A minibinder against a SixA phosphatase family protein

The starting design was a minibinder of 78 residues that lay against a SixA phosphatase family protein from Thermoproteaceae, pairing one strand with the target's strands and resting helices on the surrounding surface. All structures and binding outcomes here are computed predictions, with no measured affinities behind them.

Target sequence: MAEVLHSGKARARQTAEIFSRRLGAPVRKVDGLAPNDDPRIWASRAEALAADVMLVGHLPHLSRLASLLLVGDPQREVVKFRYSGVARLERGEAGWRLAWYVTPDIAP

Starting design: LSDEDLTEEERRRRRRRNRRRIVKPEADRMKKTFKSMLRKGKGKKLIEYVKMLLALLGVNFTDDEAEEFIEEAINMPQ

Computed backbone of the complex, before any changes:
Amino acid sequence: MAEVLHSGKARARQTAEIFSRRLGAPVRKVDGLAPNDDPRIWASRAEALAADVMLVGHLPHLSRLASLLLVGDPQREVVKFRYSGVARLERGEAGWRLAWYVTPDIAP
Amino acid sequence: LSDEDLTEEERRRRRRRNRRRIVKPEADRMKKTFKSMLRKGKGKKLIEYVKMLLALLGVNFTDDEAEEFIEEAINMPQ
């Protein structure tokens, strides 16, 4: 993990700092991750990424961004973000794929 | 191995493989969710979730380290 990026809102910054300490990755505030920001901003930036990043964001933006990357339509929900879940998306040559999505309710 | 020890093709392959990966934690409800689970007596389940999550992110936690993560989350000011 190269960086932990967050919206600048207190909840996102504090969450990013907790992950940063455990992952050994620097924290940075970025624009475009607020709850109602246009998901196309980070969909475009994701195509230009050179390394792995963690985006600490908010609903509904996270859901819209995931939908835009995975199926090209930010309004078609394909990942139901609940219960402080975490999703990993990966870009291959054929497009974006959901590698995993985990929530506390699936733990044994 | 450092990048300097790899062939140019191996370096290109590593860069491609590591590009464009995004992990998205939802920030608004981690504190609330963790506190609710602890109140309901689901502390063991929460520890196992944190260990699983961090292992997926490449870090192996002990139970104690997972408890520390949980404590940090529930004590966020917001």
């Amino acid at each position: 993990m190269a960086e932990v990026l967050h919206s600048g809102k207190a909840r996102a910054r504090q969450t990013a700092e907790i992950f940063s300490r455990r992952l050994g990755a620097p924290v940075r505030k970025v624009d475009g991750l607020a709850p109602n920001d246009d998901p196309r901003i980070w969909a475009s930036r994701a195509e230009a990424l050179a390394a792995d990043v963690m985006l600490v964001g908010h609903l509904p933006h996270l859901s819209r961004l995931a939908s835009l990357l995975l199926v090209g339509d930010p309004q078609r929900e394909v990942v139901k973000f609940r219960y402080s879940g975490v999703a990993r998306l990966e870009r291959g040559e054929a497009g974006w794929r959901l590698a995993w999505y985990v929530t506390p309710d699936i733990a044994p | 191995l450092s990048d300097e020890d790899l062939t140019e093709e191996e370096r290109r392959r590593r860069r491609r493989r590591n590009r464009r990966r995004i992990v998205k934690p939802e920030a608004d409800r981690m504190k609330k969710t963790f506190k609710s689970m602890l109140r309901k007596g689901k502390g063991k389940k929460l520890i196992e979730y944190v260990k699983m999550l961090l292992a997926l992110l490449g870090v192996n936690f002990t139970d104690d380290e997972a408890e520390e993560f949980i404590e940090e989350a529930i004590n966020m000011p917001q």

The binder's strand, Ile22 to Ala27, made backbone hydrogen bonds to target Val53, Leu55 and Gly57 on one side and Gly85, Ala87 and Leu89 on the other. Just beyond it, binder Asp28 engaged target Arg11 and His58. The binder's third helix covered a hydrophobic surface including target Phe19, Trp100 and Val102, while its fourth lay along target Ile18 and formed salt bridges with target Arg21 and Arg22.

1. Judged against the starting design, M37S+Y49R+F69L+Q78L conferred greatly diminished predicted binding. Binder Met37 and Tyr49 had both rested on target Pro104, Phe69 had covered target Ile18, Phe19 and Arg22, and the Gln78 backbone had bonded to target Gln14. Lost hydrophobic packing was a plausible cause, but the candidate could not be placed reliably, so its contacts remained unknown. The starting design stayed as the working design.

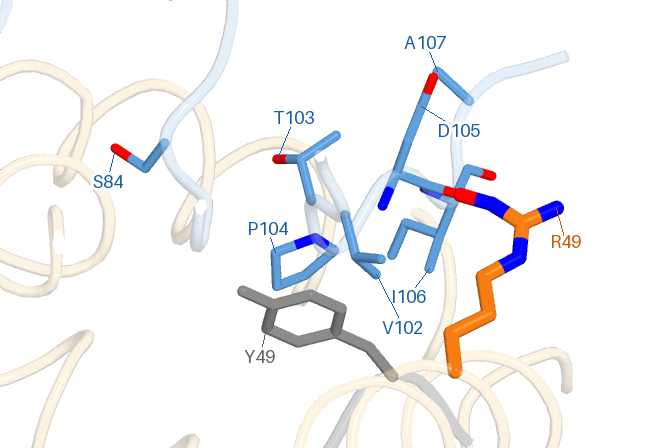
Y49R beside target Ser84, Val102, Thr103 and Pro104, with the old side chain in gray, the new one in orange and target residues in blue. Here and below, any dashes link polar atoms that lie close in one sampled model; the text follows the consensus of the predictions, so the two can differ.

2. When P25L was put into the binder, predicted affinity rose. Binder Pro25 had faced target Phe19, Met54 and Val56, whereas leucine settled among target Leu55, Leu62, Ala66, Phe81 and Leu89 and paired its backbone with Ala87. The strand appeared to slip by one residue, with binder Arg21 taking over Arg20's bonds to target Glu47 and Arg91. Leucine offers a backbone NH that proline lacks and a side chain suited to this nonpolar pocket, and both may have helped. This became the working design.

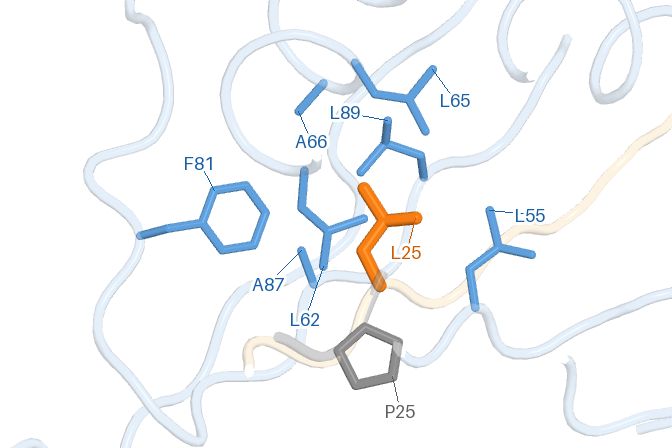
P25L among target Leu55, Leu62, Ala66, Phe81 and Leu89, with the old binder laid onto the new pose.

3. Y49F+E68A+E72D+Q78N weakened predicted affinity. Binder Phe49 kept the packing on target Val102, Thr103 and Pro104 but had no hydroxyl to bond to the Ser84 backbone. Binder Ala68 gave up a salt bridge to target Arg22, and Asn78 lost the bond to target Gln14, although Asp72 preserved its salt bridges. The polar losses may have added up, and the candidate was set aside.

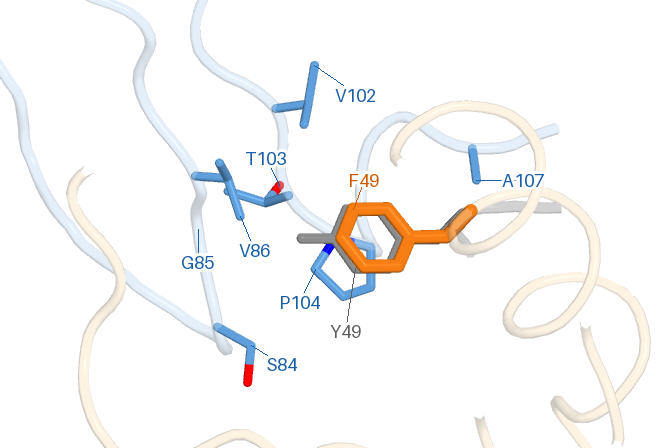
Y49F beside target Ser84, Val102, Thr103 and Pro104.

4. The I22V variant's modelled grip on the target was about as tight as before. At the start of the binder's strand, valine lay against target Asp52 and Arg88 and paired with Val53, just as isoleucine had. Both are β-branched residues that favor strands, and the extra carbon seemed dispensable. The working design kept Ile22.

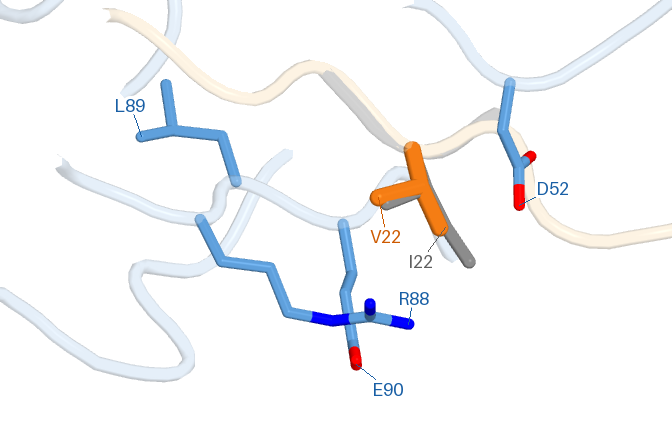
I22V beside target Asp52, Arg88, Leu89 and Glu90.

5. The predicted interaction between the target and the R21K+R29L+K45V+L56P variant suffered badly. Binder Lys21 lost arginine's hydrogen bonds to target Glu47, Leu49 and Arg91, and Val45 let go of the target's C-terminal tail, while Leu29 still met target Tyr83. Proline at binder position 56 kept target Trp100 but lost Val102. It probably distorted the third helix, since neighboring Leu57 also left target Phe19 and Trp100. None of these substitutions was kept.

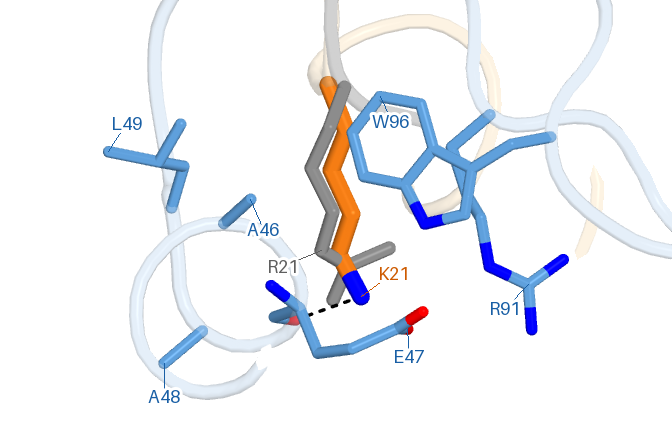
R21K near target Glu47, Leu49, Arg91 and Trp96.

6. Judged against the working design, K45N+L57Y+F61H+E65L conferred diminished predicted binding. Binder Tyr57 reached target Met1 but lost leucine's contact with Phe19, and binder His61 did not retain phenylalanine's hold on target Arg22. Binder Asn45 exchanged packing along the target's tail for a bond to its Pro108 backbone, while position 65 stayed peripheral. Thinner packing may explain the decline, and the set was dropped.

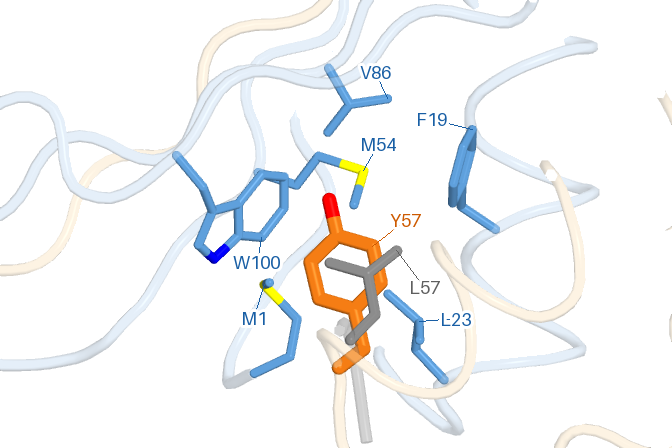
L57Y among target Met1, Phe19, Leu23, Met54 and Trp100.

7. When R19Y+L25F+R29Y+A73P went into the binder, computed affinity fell sharply. Binder Phe25 lay against target Thr15, Phe19, Ser84 and Val86, away from the pocket that leucine had filled. Binder Pro73 gained contact with target Ile18 but may have strained the fourth helix, where Glu68 lost its salt bridge to target Arg22. The new tyrosines touched much what the arginines had, leaving binder positions 25 and 73 the likelier causes. The working design stood.

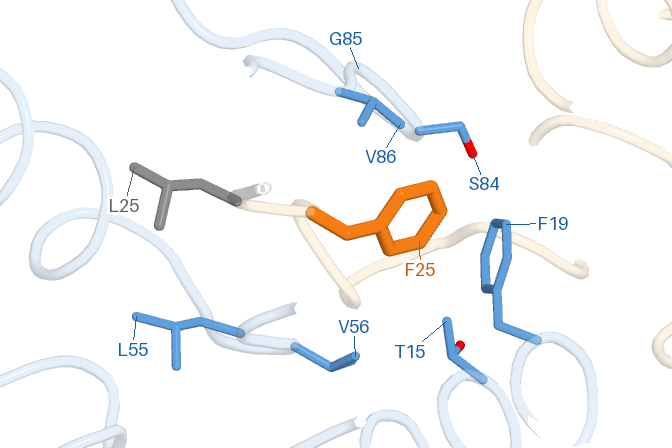
L25F near target Thr15, Phe19, Ser84 and Val86.

8. D28Y weakened predicted affinity. In the loop after the binder's strand, Asp28 had formed a salt bridge with target Arg11, a hydrogen bond with His58 and a backbone pairing with Ser84. Tyrosine leaned on target Arg11, His58 and Leu59 but made none of those bonds. This polar site appeared to prefer a compact carboxylate to a large neutral ring, and the aspartate was retained.

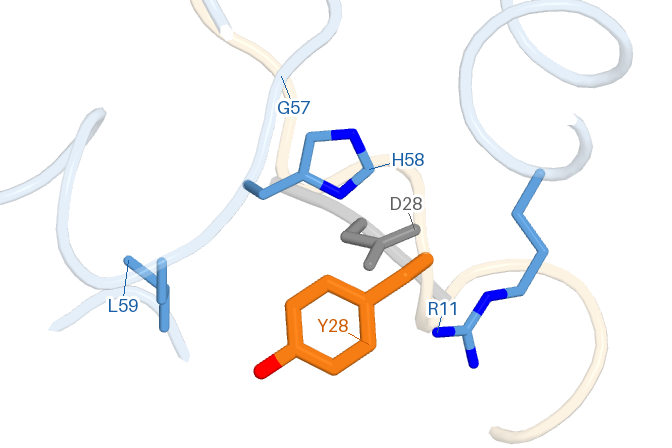
D28Y beside target Arg11, Gly57, His58 and Leu59.

9. The L25D+F34H+K45H+F61L variant's predicted grip was scarcely tighter or looser than before. The binder shifted, and its Asp25 bonded to target Ser84 and touched Val86, outside the nonpolar pocket. Binder His45 kept only target Pro108, Leu61 merely grazed target Arg22, and His34 found no steady partner. Binder Arg20 and Arg21 gained packing on target Leu49 and Arg88, respectively, but the contacts did not explain why so much loss was tolerated. The candidate was not adopted.

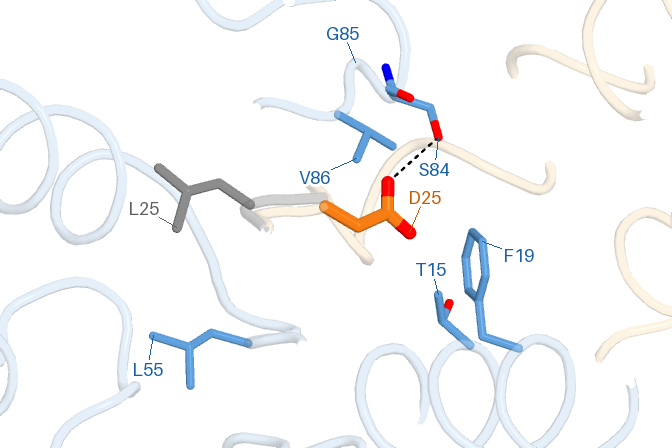
L25D near target Leu55, Ser84, Gly85 and Val86, with the old binder laid onto the new pose.

10. The computed interaction with the K24R+D28G+K45L+Y49N variant suffered severely. Binder Arg24 reproduced lysine's contacts, but Gly28 had no side chain to offer target Arg11 and His58. Binder Asn49 found backbone partners in target Pro104 and Ile106 while giving up Val102 and Thr103, binder Leu45 lost the bond to target Ala107, and the pose moved. Given the D28Y result, losing the aspartate probably contributed. Nothing was carried forward.

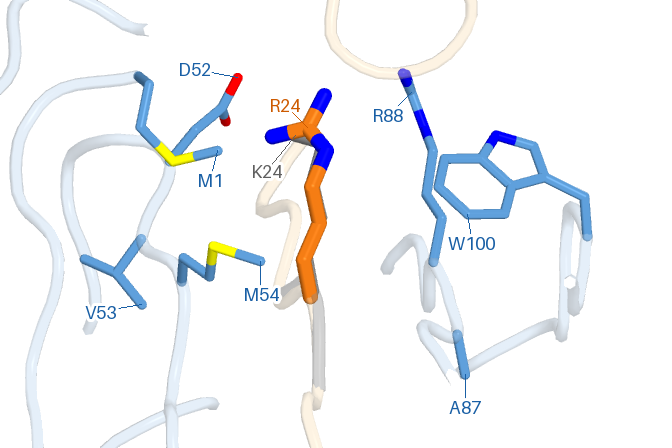
K24R among target Met1, Val53, Met54 and Arg88.

11. Against the working design, E48Q conferred essentially no change in predicted binding. Binder Glu48, in the third helix, had only brushed target Ala107, and glutamine brushed both Ala107 and Pro108. Charge seemed to matter little at this edge of the interface, and a new salt bridge from binder Arg20 to target Glu90 brought no evident gain. The glutamate stayed.

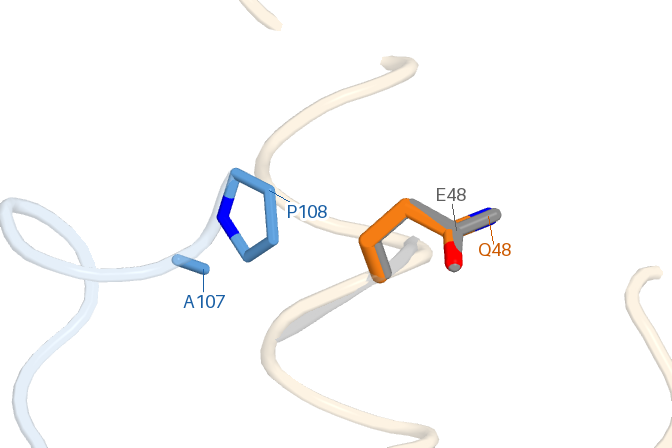
E48Q beside target Ala107 and Pro108.

12. When L25A was introduced, predicted affinity fell. Alanine paired its backbone with target Leu55 and Gly57 instead of Ala87 and supplied none of leucine's packing. Binder Arg20 reclaimed the bonds to target Glu47 and Arg91, suggesting a return to the starting register. A backbone NH alone thus seemed insufficient to hold the strand in its newer alignment, and the working design kept Leu25.

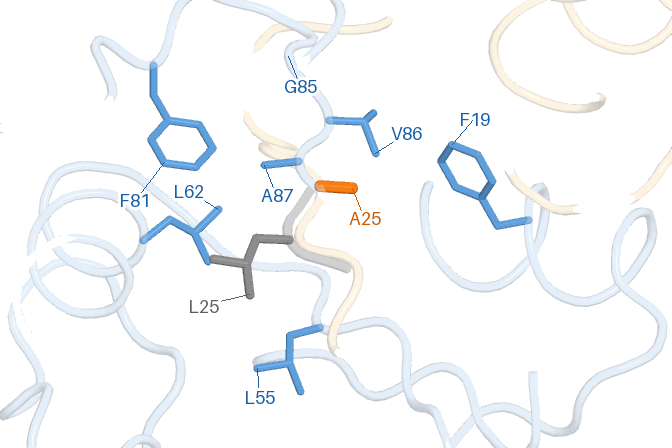
L25A near target Phe19, Leu55, Leu62, Phe81 and Ala87.

13. L56Y+V59Y+E68G+M76L greatly weakened predicted affinity. Binder Tyr56 still covered target Trp100 and Val102, Leu76 still met target Gln14 and Ile18, and Tyr59 added a bond to the backbone of target Leu23. Binder Gly68, however, lost the salt bridge to target Arg22 and may have loosened the fourth helix. Farther away, backbone pairings with target Gly57 and Arg91 disappeared. No single substitution could be blamed, and all were discarded.

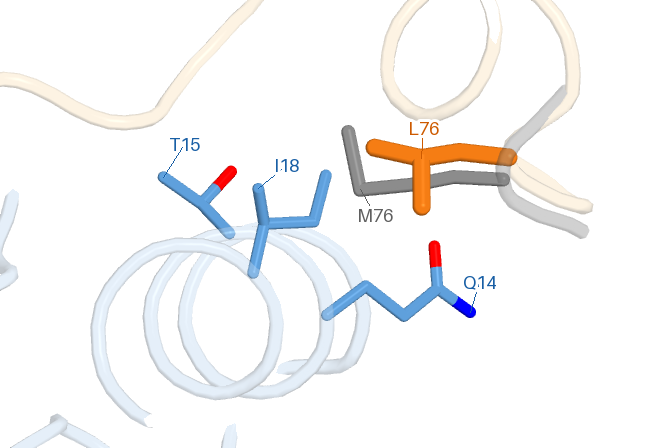
M76L beside target Gln14, Thr15 and Ile18.

14. The R21F+L25N+F34Y+Y49Q variant's modelled grip was looser than before. In a shifted pose, binder Asn25 lost the pocket packing and the pairing with target Ala87, Phe21 made only glancing contacts, and Val23 came unpaired from target Leu89. Binder Tyr34 gained target Pro104, but Gln49 lost target Ser84, Val102 and Thr103. A poorly seated strand and the missing ring at position 49 may both have counted. The working design was unchanged.

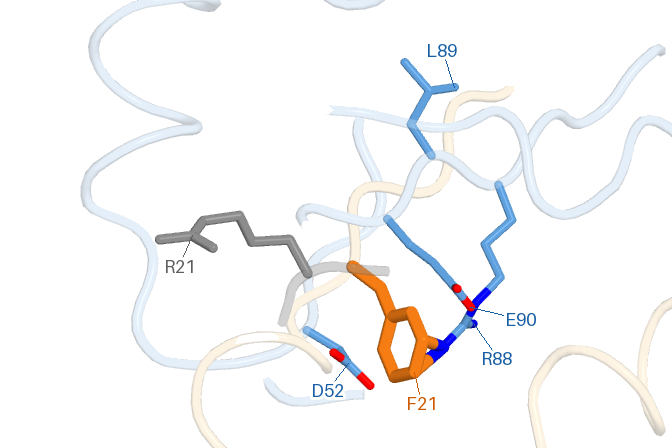
R21F near target Asp52, Arg88, Leu89 and Glu90, with the old binder laid onto the new pose.

15. The predicted interaction between the target and the E26Y variant was largely unaffected. Tyrosine kept glutamate's strand pairing and its packing on target Phe19, Val56 and Val86, and added contact with Thr15 and a hydrogen bond to Ser84. Elsewhere, binder Glu68 parted from target Arg22 and binder Pro77 from target Gln14, which may have offset the gains. The substitution was not kept.

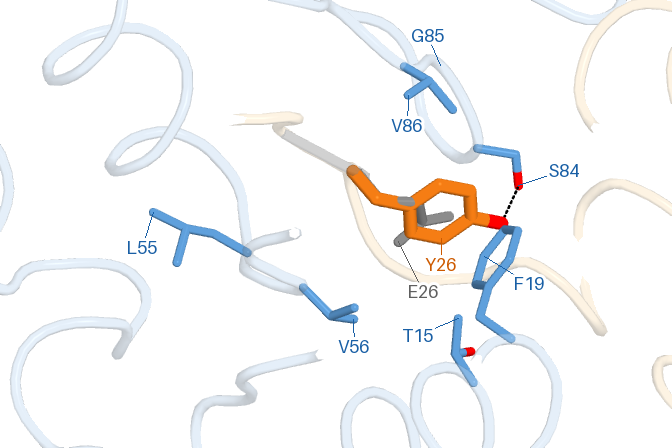
E26Y among target Thr15, Phe19, Val56, Ser84 and Val86.

16. Judged against the working design, R21F+I22N+E26L+F34Y conferred improved predicted binding. Binder Leu26 removed a charge from beside target Phe19, Val56 and Val86 and extended the packing to Thr15 and Met54. Binder Phe21 traded arginine's hydrogen bonds for a seat along the target loop from Leu49 to Asp52. Binder Asn22 stayed paired with target Val53 and added bonds to Asp52 and the Arg91 backbone, while binder Tyr34 remained marginal. Leucine plausibly suited its nonpolar surroundings, but the gain could not be assigned to any one substitution. All four entered the working design.

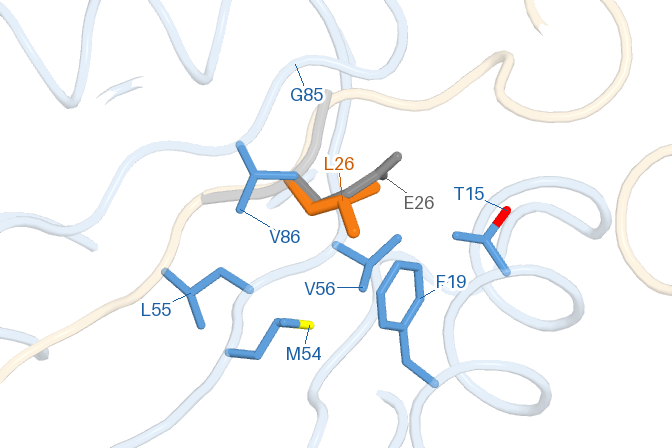
E26L among target Thr15, Phe19, Met54, Val56 and Val86.

17. When F21V+R29N+L56I+A73I was put into the binder, predicted affinity held about level. Binder Val21 rested on target Leu49 and Ala50 and paired with Arg91, to which binder Asn22 lost its bond. Binder Asn29 kept target Tyr83 while removing a positive charge near Arg11, Ile56 preserved leucine's contacts, and Ile73 gained packing on target Ile18. These exchanges appeared either minor or balanced, and they were not adopted.

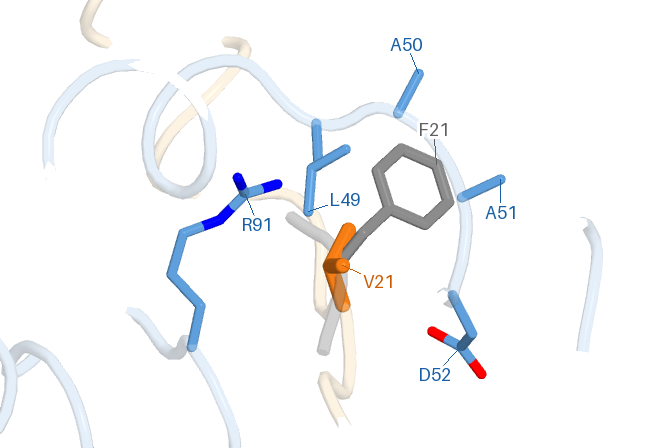
F21V beside target Leu49, Ala50, Ala51, Asp52 and Arg91.

18. L56Y left predicted affinity about as it was. In the binder's third helix, tyrosine lay on target Trp100 and Val102 as leucine had, although binder Lys24 lost touch with target Met1. The site seemed to have room for a ring, suggesting that candidate 13, built on an earlier working design, owed its decline mainly to its other substitutions. Binder Leu56 was retained.

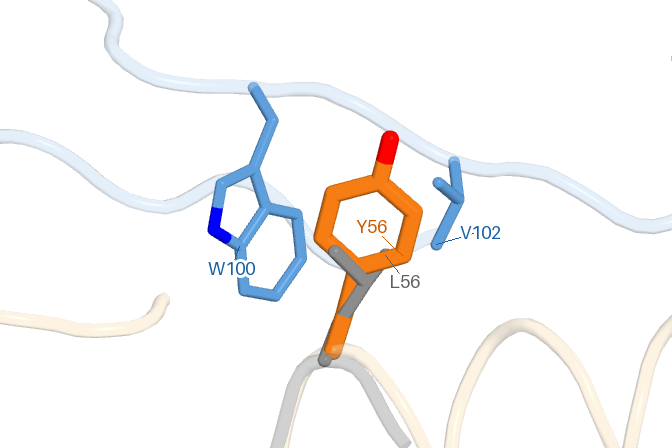
L56Y beside target Trp100 and Val102.

The best design overall was candidate 16, which carried R21F+I22N+P25L+E26L+F34Y relative to the start. It was predicted to bind far better than the starting design, and its interface was modelled with confidence.

Final design: LSDEDLTEEERRRRRRRNRRFNVKLLADRMKKTYKSMLRKGKGKKLIEYVKMLLALLGVNFTDDEAEEFIEEAINMPQ

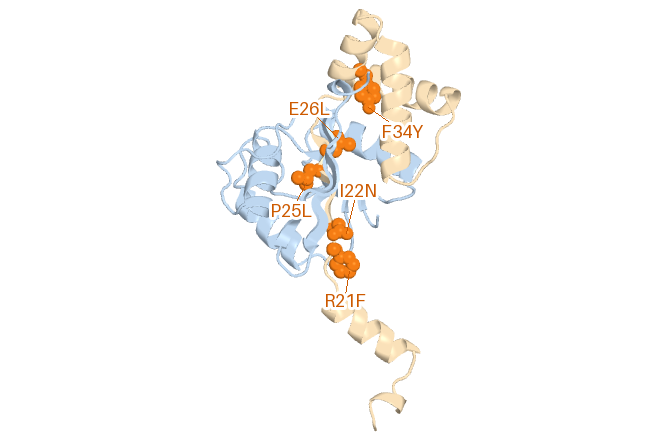
The whole final complex, with the target in pale blue, the binder in pale orange and the side chains that differ from the start as orange spheres.

The predictions favored a binder whose strand, positions 22 to 27, paired with target Val53 to Gly57 on one side and Ser84 to Leu89 on the other. The clearest side-chain preferences were leucine at binder position 25, in the pocket around target Leu62 and Phe81, and aspartate at 28, against target Arg11 and His58. A nonpolar residue at 21, asparagine at 22 and leucine at 26 were favored as part of a group. Around the strand, binder Tyr49, Leu53, Leu57 and Phe69 covered hydrophobic surface, position 56 accepted leucine, isoleucine or tyrosine, and an acidic residue at 72 met target Arg21 and Arg22.

The predictions disfavored shrinking binder Leu25 to alanine or giving up the carboxylate at 28. Other replacements of Leu25 also left the pocket, though one candidate with aspartate there held level in a shifted pose. On the weaker evidence of combined substitutions, they also argued against replacing binder Tyr49 and against putting proline or glycine into the helices that lie on the target.